How do you grip a protein surface made largely of aromatic rings and other greasy side chains, with only a few polar groups to hold on to? That is the problem posed by this site on a bacterial SpoIIAA-like protein.

Here is our target: MIEFMKESSAGIVGLHVTGMLHESDYAEFLPKLEELFREHGTLRVLFYADSDFRGWDMSAAWQDASLGFRHAADFERLALVGAPDWVVWCVRLSAFLFKGEVRVFSAEELQDAWHWLRG

We begin with a 74-residue minibinder that meets it with two helices: SEDERLLMLALRNLFRGPVLIHEIFQRAEAGTDGSPEARKAEAHRQAAAVVPRQQAIIRRLLERLERRRRRRAQ

Backbone model:
């Protein structure tokens, strides 16, 4: 599941991810995120991986990679919070495409991540 | 066209990297050899080798595409 966090405002967007992500999660989520990119130009994004987060199925992974490629210049800051090690490595692989900054936070550092995105 | 082929190859390699990394960590989780900590440490070493290799491939493809686009714009 992908849910927008209540702490989101304007161009600072929090995403709480739980369980296994499927193409249907992206079908619901992507139009809302695309509208935010259109409205604000660039976004500062917090990716909060819940303790029960298990990853992406194959079609969801393709949707996620496609989103990242389409908007590589539009992510001003990306905070990965509580992400599994393999997710951190996947982001490191694609990081050279980003114009913005990527930082990794532990689950206990959620508030530090919000402060970094708002600063 | 050649530009489209280069772009598709870059995207395929961008997708292949996450698949490889996910499988590395899946095998470490499912494995029974050694300690869980030792298997996790090995997964990190394997991922550290995969990432720069895939980045180099993707970077070369995108640079070739950019040079071709520049030449046509002249």
């Amino acid at each position: 599941m992908i849910e927008f966090m209540k702490e989101s405002s304007a161009g600072i967007v929090g995403l709480h991810v739980t369980g296994m992500l499927h193409e249907s999660d992206y079908a619901e989520f992507l139009p809302k995120l695309e509208e935010l990119f259109r409205e604000h130009g660039t976004l500062r994004v917090l990716f909060y991986a819940d303790s029960d987060f298990r990853g992406w199925d194959m079609s969801a992974a393709w949707q996620d990679a496609s989103l990242g490629f389409r908007h590589a210049a539009d992510f001003e800051r990306l905070a990965l919070v509580g992400a599994p090690d393999w997710v951190v490595w996947c982001v490191r692989l694609s990081a050279f495409l980003f114009k913005g900054e990527v930082r990794v936070f532990s689950a206990e550092e959620l508030q530090d991540a919000w402060h970094w995105l708002r600063g | 066209s050649e530009d489209e082929r280069l772009l598709m190859l870059a995207l395929r390699n961008l997708f292949r990297g996450p698949v490889l990394i996910h499988e590395i960590f899946q095998r470490a989780e499912a494995g029974t050899d050694g300690s869980p900590e030792a298997r996790k440490a090995e997964a990190h070493r394997q991922a550290a080798a995969v990432v720069p290799r895939q980045q180099a491939i993707i970077r070369r493809l995108l640079e070739r595409l950019e040079r071709r686009r520049r030449r046509r714009a002249q």

Every structure and outcome we will discuss is computed, and none comes from an assay.

## Round 1: positions 25 and 51

We change the binder's phenylalanine 25 to glutamate and valine 51 to alanine. Predicted target engagement falls far below that of the starting design. Phe25, on helix 1, originally lies against the target's Asp85, Trp86 and Trp89, while Val51, on helix 2, meets target Trp89 and Leu93. The variant cannot be placed reliably, so we can only suspect charge repulsion from Asp85, lost packing, or both.

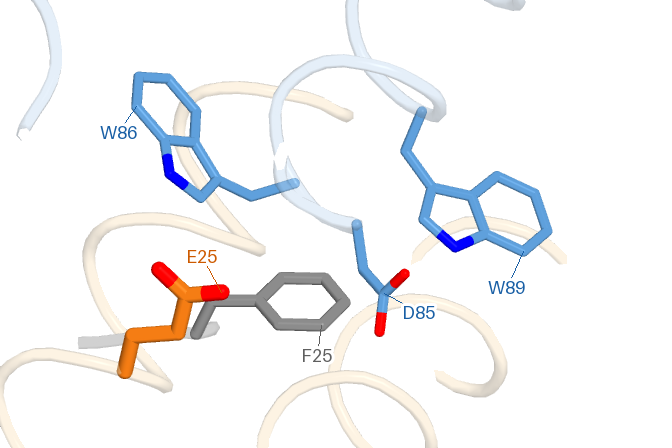
Phenylalanine 25 to glutamate, overlaid on the earlier pose, with the old side chain gray, the new one orange, and target Asp85, Trp86 and Trp89 blue. Only one of the repeated predictions is pictured each time, with dashes for its possible hydrogen bonds; the description keeps to bonds found in a majority of the models.

## Round 2: positions 25 and 59

After phenylalanine 25 to tryptophan and arginine 59 to proline, binding is predicted to be much weaker. Both positions keep their target neighbours, but binder Gln55 loses its packing and backbone hydrogen bond with target Leu93. Proline cannot donate a helical hydrogen bond, so it may distort helix 2.

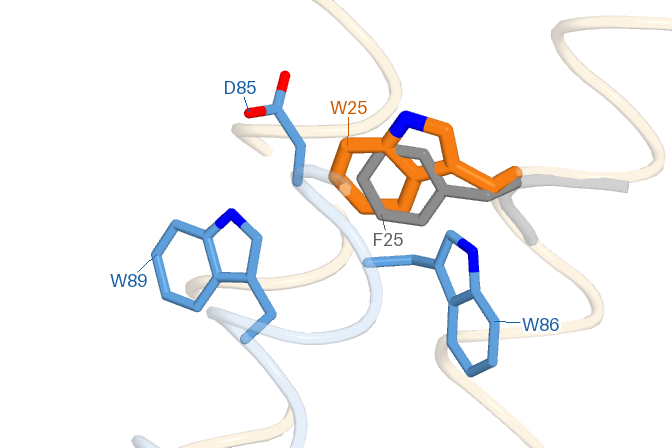
Phenylalanine 25 to tryptophan, beside target Asp85, Trp86 and Trp89.

## Round 3: positions 7 and 59

Leucine 7 to glutamate with arginine 59 to lysine: a better predicted binder. Glu7 only grazes target Phe69, where leucine packed, and Lys59 stays against target Phe96. Helix 1 seems to settle differently, as its Ala10, Leu11 and Arg12 pick up target Phe69, Ala65 and Trp62, respectively. We carry both mutations forward.

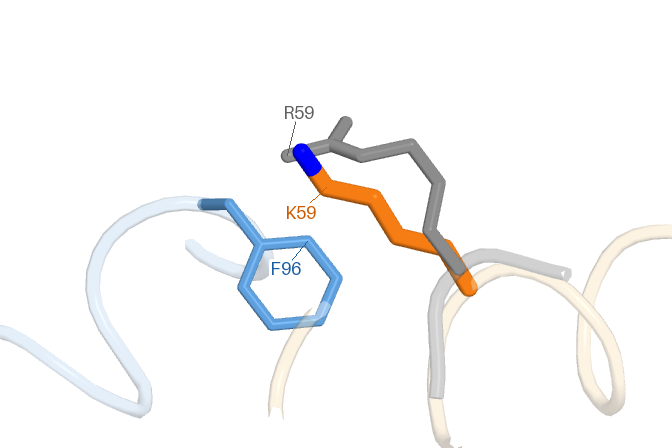
Arginine 59 to lysine, beside target Phe96.

## Round 4: positions 23 and 40

According to the structural model, glutamate 23 to glutamine with lysine 40 to arginine leaves binding about the same. Position 23 has no lasting target contact either way, and both positive side chains at 40 form a salt bridge with target Asp85. We keep neither mutation.

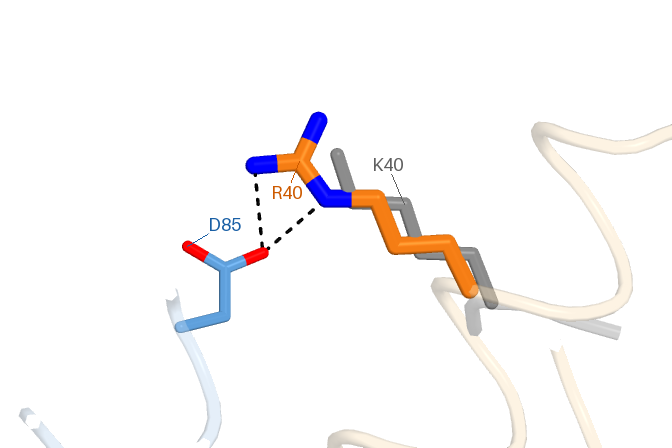
Lysine 40 to arginine, beside target Asp85.

## Round 5: positions 10 and 47

The predicted effect of alanine 10 to tryptophan and alanine 47 to isoleucine is a large drop in engagement from the best design so far. Ile47 still meets target Trp89. Trp10 reaches target Leu97 as well as Phe69, but the binder's Leu11 and Leu14 both lose Phe69. The big ring may be crowding out its neighbours.

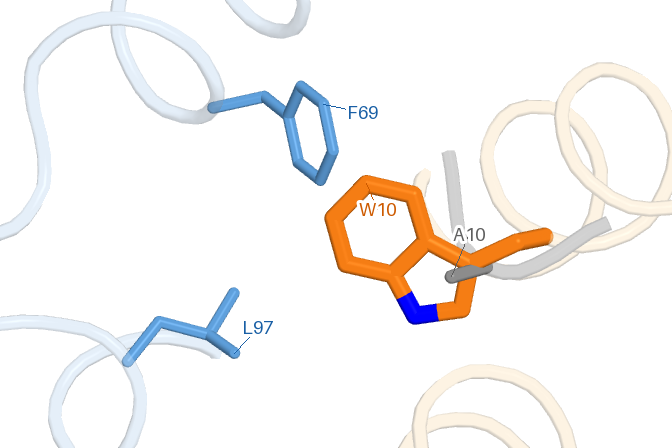
Alanine 10 to tryptophan, with target Phe69 and Leu97.

## Round 6: positions 59 and 62

Modelled binding after lysine 59 to arginine and leucine 62 to serine is weaker. Arg59 retains target Phe96. Binder Leu62 rested on target Phe69, which serine only brushes, and a small polar side chain is probably poor cover for that ring.

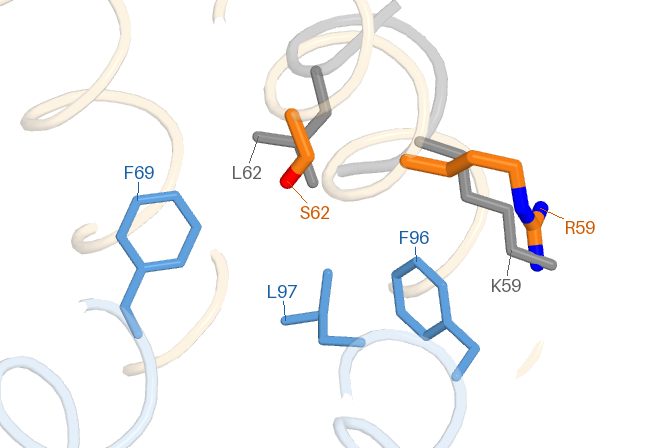
Leucine 62 to serine and lysine 59 to arginine, with target Phe69, Phe96 and Leu97.

## Round 7: positions 18 and 44

Proline 18 to methionine with histidine 44 to asparagine: a far better binder, by prediction. Where proline touched only target Cys90, Met18 also reaches Trp56, Asp64 and Ala65. Nearby, binder Leu14 trades target Leu97 for Ala65 and Leu93. Asn44 preserves the hydrogen bonds to target Asp85 and Trp89.

Plausibly, methionine fills space that proline left empty and allows a more regular helix. Both mutations join the best design so far.

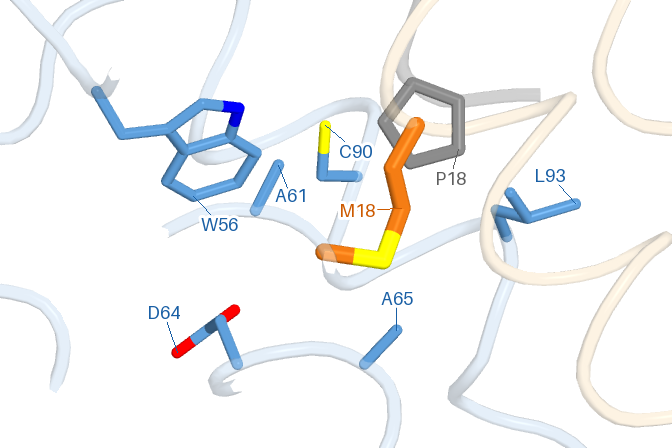
Proline 18 to methionine, among target residues including Trp56, Asp64, Ala65 and Cys90.

## Round 8: positions 25 and 44

In the model, phenylalanine 25 to lysine with asparagine 44 to glutamine leaves binding essentially unaffected. Lys25 keeps target Trp86 and hydrogen-bonds to the backbone of target Arg54. It gives up Asp85 and Trp89, but binder Gln44 packs against both while retaining the hydrogen bonds, which may compensate. Neither mutation is kept.

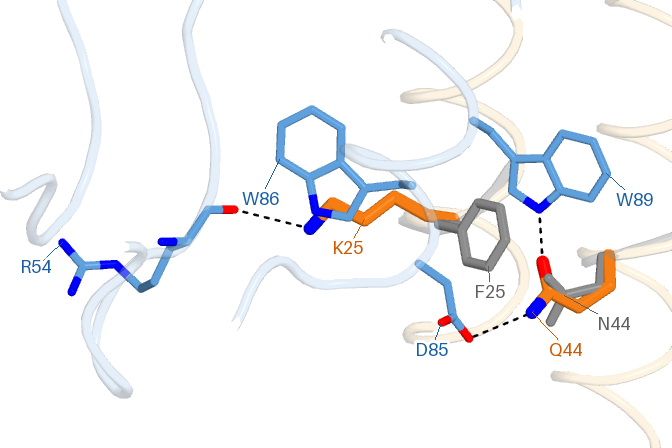
Phenylalanine 25 to lysine and asparagine 44 to glutamine, with target Arg54, Asp85, Trp86 and Trp89.

## Round 9: positions 7 and 47

Now take glutamate 7 to methionine and alanine 47 to arginine. Computed engagement is sharply reduced. Position 7 still hardly reaches target Phe69. Arg47 spreads from target Trp89 onto Trp86, while binder Phe25 loses Asp85 and Trp89, suggesting that the long, charged side chain intrudes where alanine fitted.

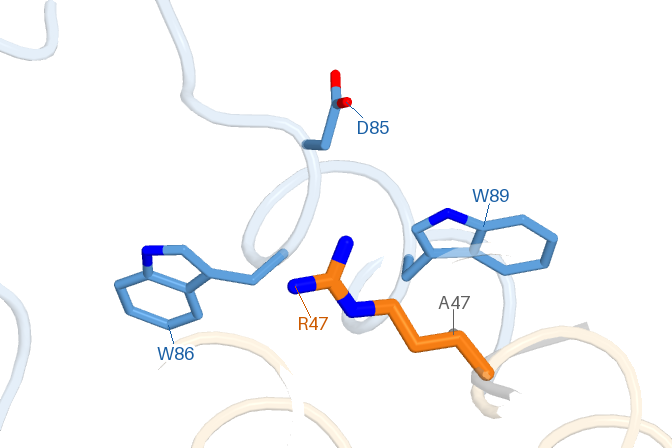
Alanine 47 to arginine, beside target Asp85, Trp86 and Trp89.

## Round 10: positions 10 and 15

Binding after alanine 10 to glycine and phenylalanine 15 to arginine is expected to be weaker. Gly10 nearly loses target Phe69. Binder Phe15 covered target Met58, Ala61 and Trp62, whereas arginine holds only Trp62. Either loss of nonpolar packing could be responsible.

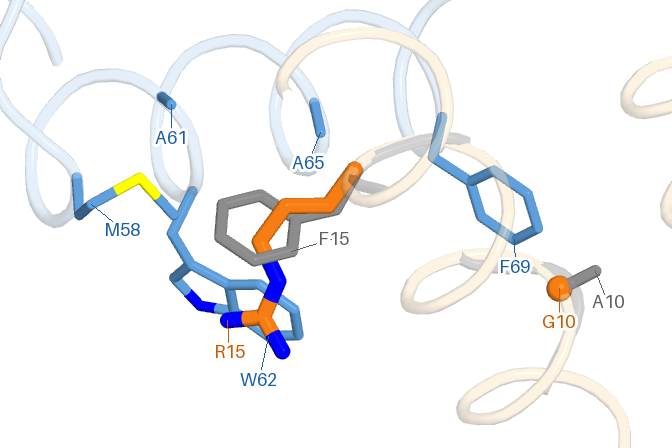
Phenylalanine 15 to arginine and alanine 10 to glycine, with target Met58, Ala61, Trp62 and Phe69.

## Round 11: positions 18 and 54

Methionine 18 to proline with glutamine 54 to asparagine: a much worse predicted binder. Although Asn54 packs against target Leu93, position 18 retreats to target Cys90 alone, and binder Leu14 loses target Ala65 and Leu93. This mirrors round 7 and strengthens the case for methionine.

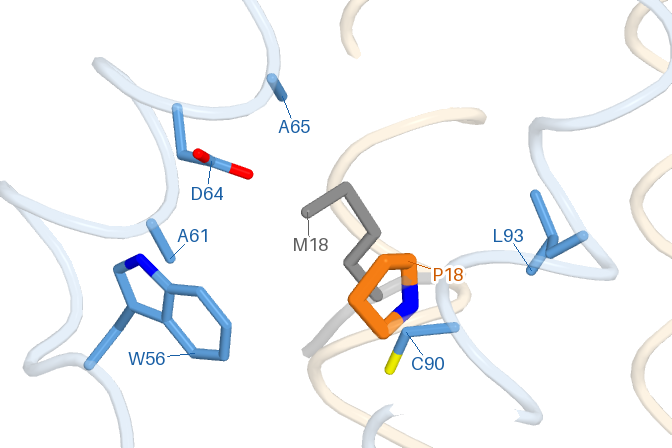
Methionine 18 to proline, with target Trp56, Asp64, Ala65 and Cys90.

## Round 12: positions 10 and 15

According to the model, alanine 10 to leucine with phenylalanine 15 to methionine greatly decreases binding. Both positions keep their partners, yet binder Leu14 loses target Phe69 and binder Met18 loses target Asp64. As in round 5, bulk at 10 may interfere, though losing the ring at 15 could also matter.

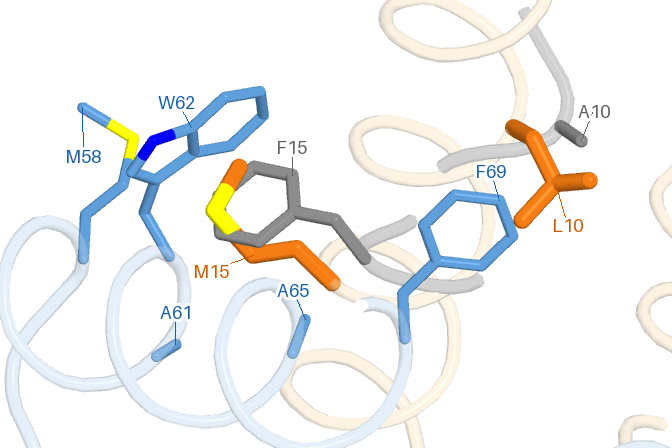
Phenylalanine 15 to methionine and alanine 10 to leucine, with target Met58, Ala61, Trp62 and Phe69.

## Round 13: positions 25 and 40

With phenylalanine 25 to leucine and lysine 40 to leucine, predicted engagement is comparable to the best design so far. Leu25 keeps target Asp85 and Trp86 but loses Trp89, and the salt bridge from position 40 to Asp85 disappears. Apparently neither contact is essential. We leave both mutations behind.

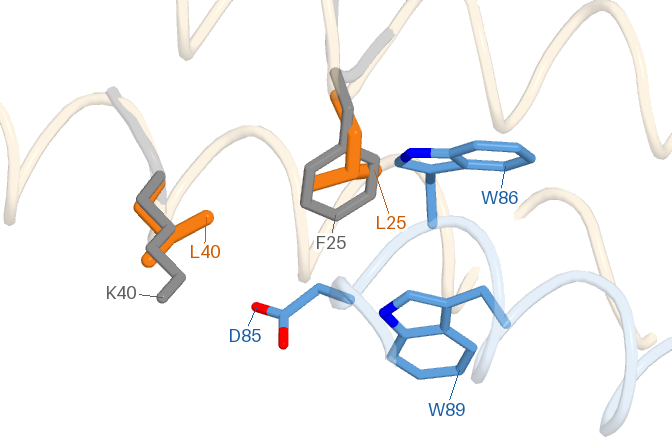
Phenylalanine 25 to leucine and lysine 40 to leucine, with target Asp85, Trp86 and Trp89.

## Round 14: positions 7 and 62

Computed binding after glutamate 7 to aspartate and leucine 62 to lysine is about the same. Asp7 now rests against target Phe69, while position 62 moves from that ring to target Leu97. Lysine's long hydrocarbon stem may supply packing that serine could not. Neither goes forward.

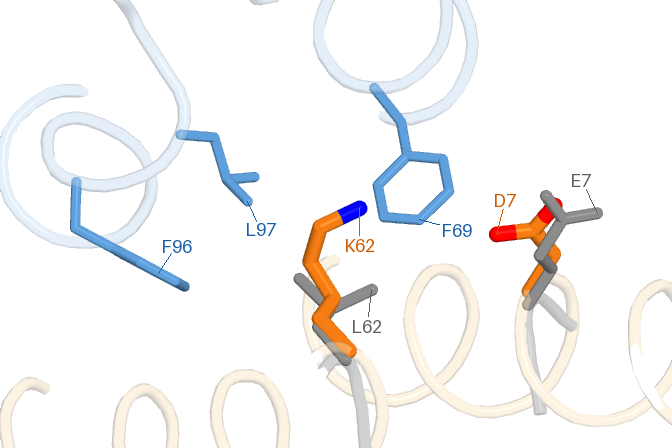
Leucine 62 to lysine and glutamate 7 to aspartate, with target Phe69, Phe96 and Leu97.

## Round 15: positions 55 and 58

Glutamine 55 to tryptophan with isoleucine 58 to leucine: a far worse binder in the prediction. Binder Gln55 hydrogen-bonded to the backbone of target Arg92 and Leu93. Tryptophan keeps only the packing on target Phe96, which binder Leu58 slips off. The ring seems a poor substitute for a well-placed amide.

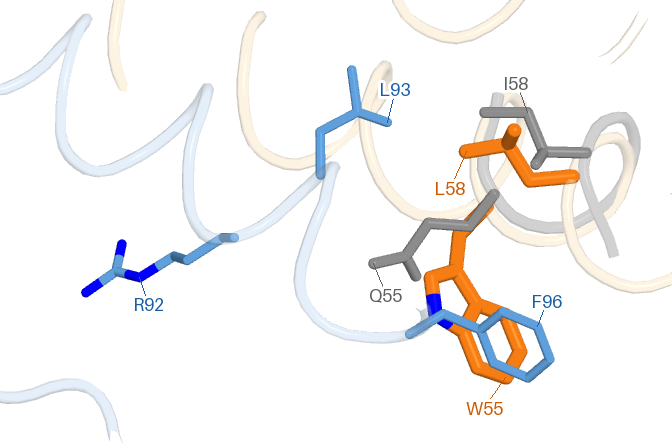
Glutamine 55 to tryptophan and isoleucine 58 to leucine, with target Arg92, Leu93 and Phe96.

## Round 16: positions 18 and 19

The model says that methionine 18 to leucine with valine 19 to isoleucine leaves binding much as it was. Leu18 misses target Asp64 but keeps Trp56, Ala65 and Cys90, and Ile19 stays on target Met58. Another sizeable hydrophobic residue appears to serve at 18, though we adopt neither mutation.

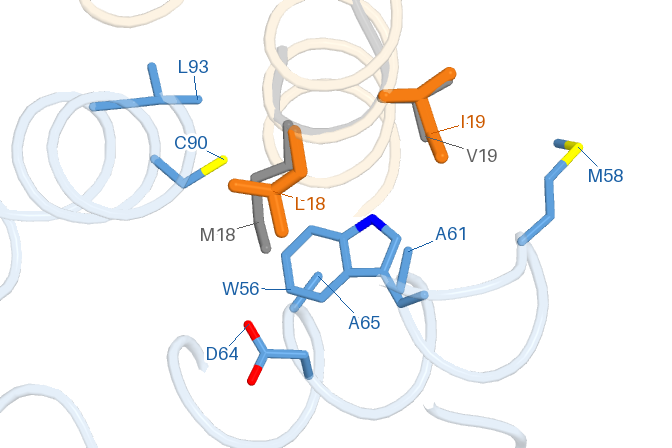
Methionine 18 to leucine and valine 19 to isoleucine, with target Trp56, Met58, Ala65 and Cys90.

## Round 17: positions 40 and 44

The predicted effect of lysine 40 to arginine and asparagine 44 to histidine on engagement is negligible, so neither stays. Arg40 loses the salt bridge, while His44 maintains the hydrogen bonds to target Asp85 and Trp89. Histidine's uneventful return suggests that Met18 drove the gain in round 7.

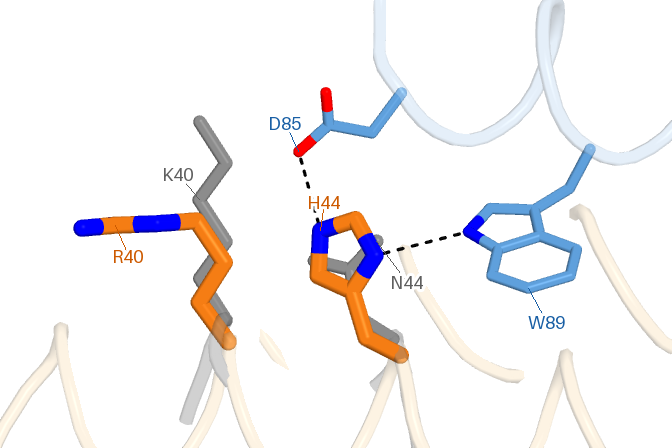
Asparagine 44 to histidine and lysine 40 to arginine, with target Asp85 and Trp89.

## Round 18: positions 22 and 58

After histidine 22 to phenylalanine and isoleucine 58 to leucine, expected binding is roughly unchanged, and we keep neither. Phe22 adds target Gly55 to Trp56 and Trp86, and this time binder Leu58 holds target Phe96. That points to Trp55 as the likelier culprit in round 15.

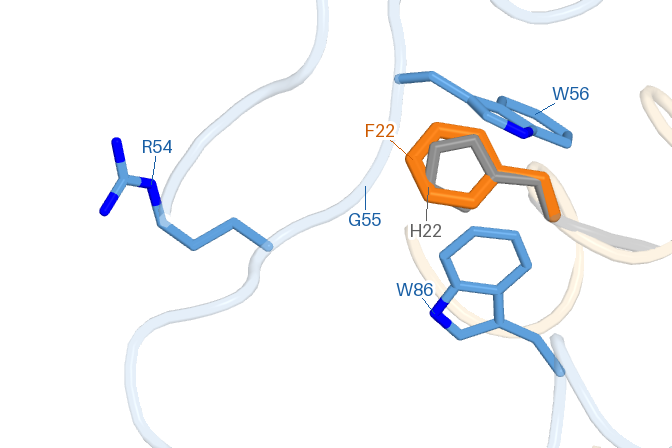
Histidine 22 to phenylalanine, with target Gly55, Trp56 and Trp86.

## Round 19: positions 54 and 59

Glutamine 54 to tyrosine with lysine 59 to arginine: no real change in predicted binding, so neither is retained. Position 54 still skims target Leu93, and 59 still meets target Phe96. If lysine and arginine are interchangeable here, rounds 3 and 6 probably turned on binder positions 7 and 62.

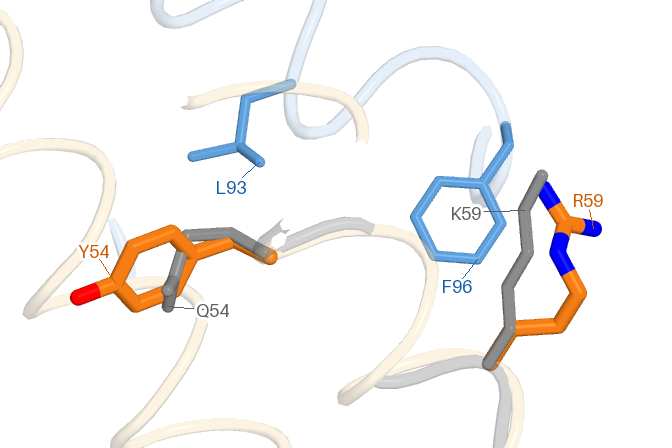
Lysine 59 to arginine and glutamine 54 to tyrosine, with target Leu93 and Phe96.

## What the target asks for

Our best design overall comes from round 7 and is predicted to bind far better than the start, with a confidently modelled interface. It carries leucine 7 to glutamate, proline 18 to methionine, histidine 44 to asparagine and arginine 59 to lysine.

Here is its sequence: SEDERLEMLALRNLFRGMVLIHEIFQRAEAGTDGSPEARKAEANRQAAAVVPRQQAIIKRLLERLERRRRRRAQ

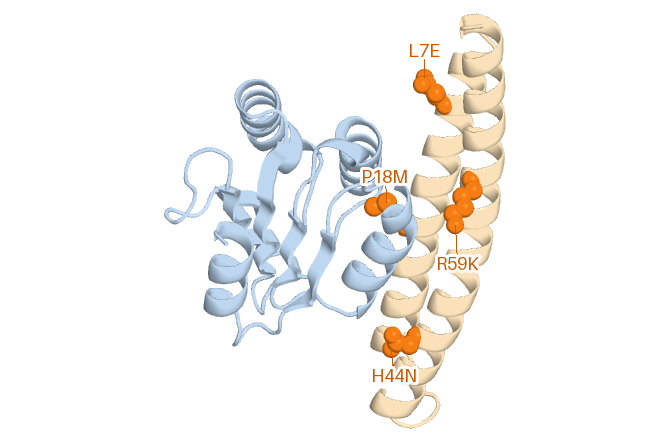
The final complex, with the target pale blue, the binder pale orange, and side chains that differ from the start as orange spheres.

Because mutations came in pairs, our lessons about single positions are inferences. On helix 1, the predictions favor a hydrophobic face built from Leu11, Leu14, Phe15 and Ile21, with methionine or leucine at 18 reaching target Trp56, Ala65 and Cys90. An acidic residue suits position 7, at the edge.

On helix 2, they favor Gln55 for bonding to the target backbone, and asparagine, histidine or glutamine at 44 for target Asp85 and Trp89. Binder Val51, isoleucine or leucine at 58, and a long side chain at 62 supply the packing. Binder positions 25 and 40 are more forgiving, although glutamate and tryptophan at 25 remain suspect.

Finally, the predictions favor avoiding proline at binder positions 18 and 59, and keeping alanine at 10 and 47, where larger side chains appear to crowd the packing around the target's Phe69 and Trp89.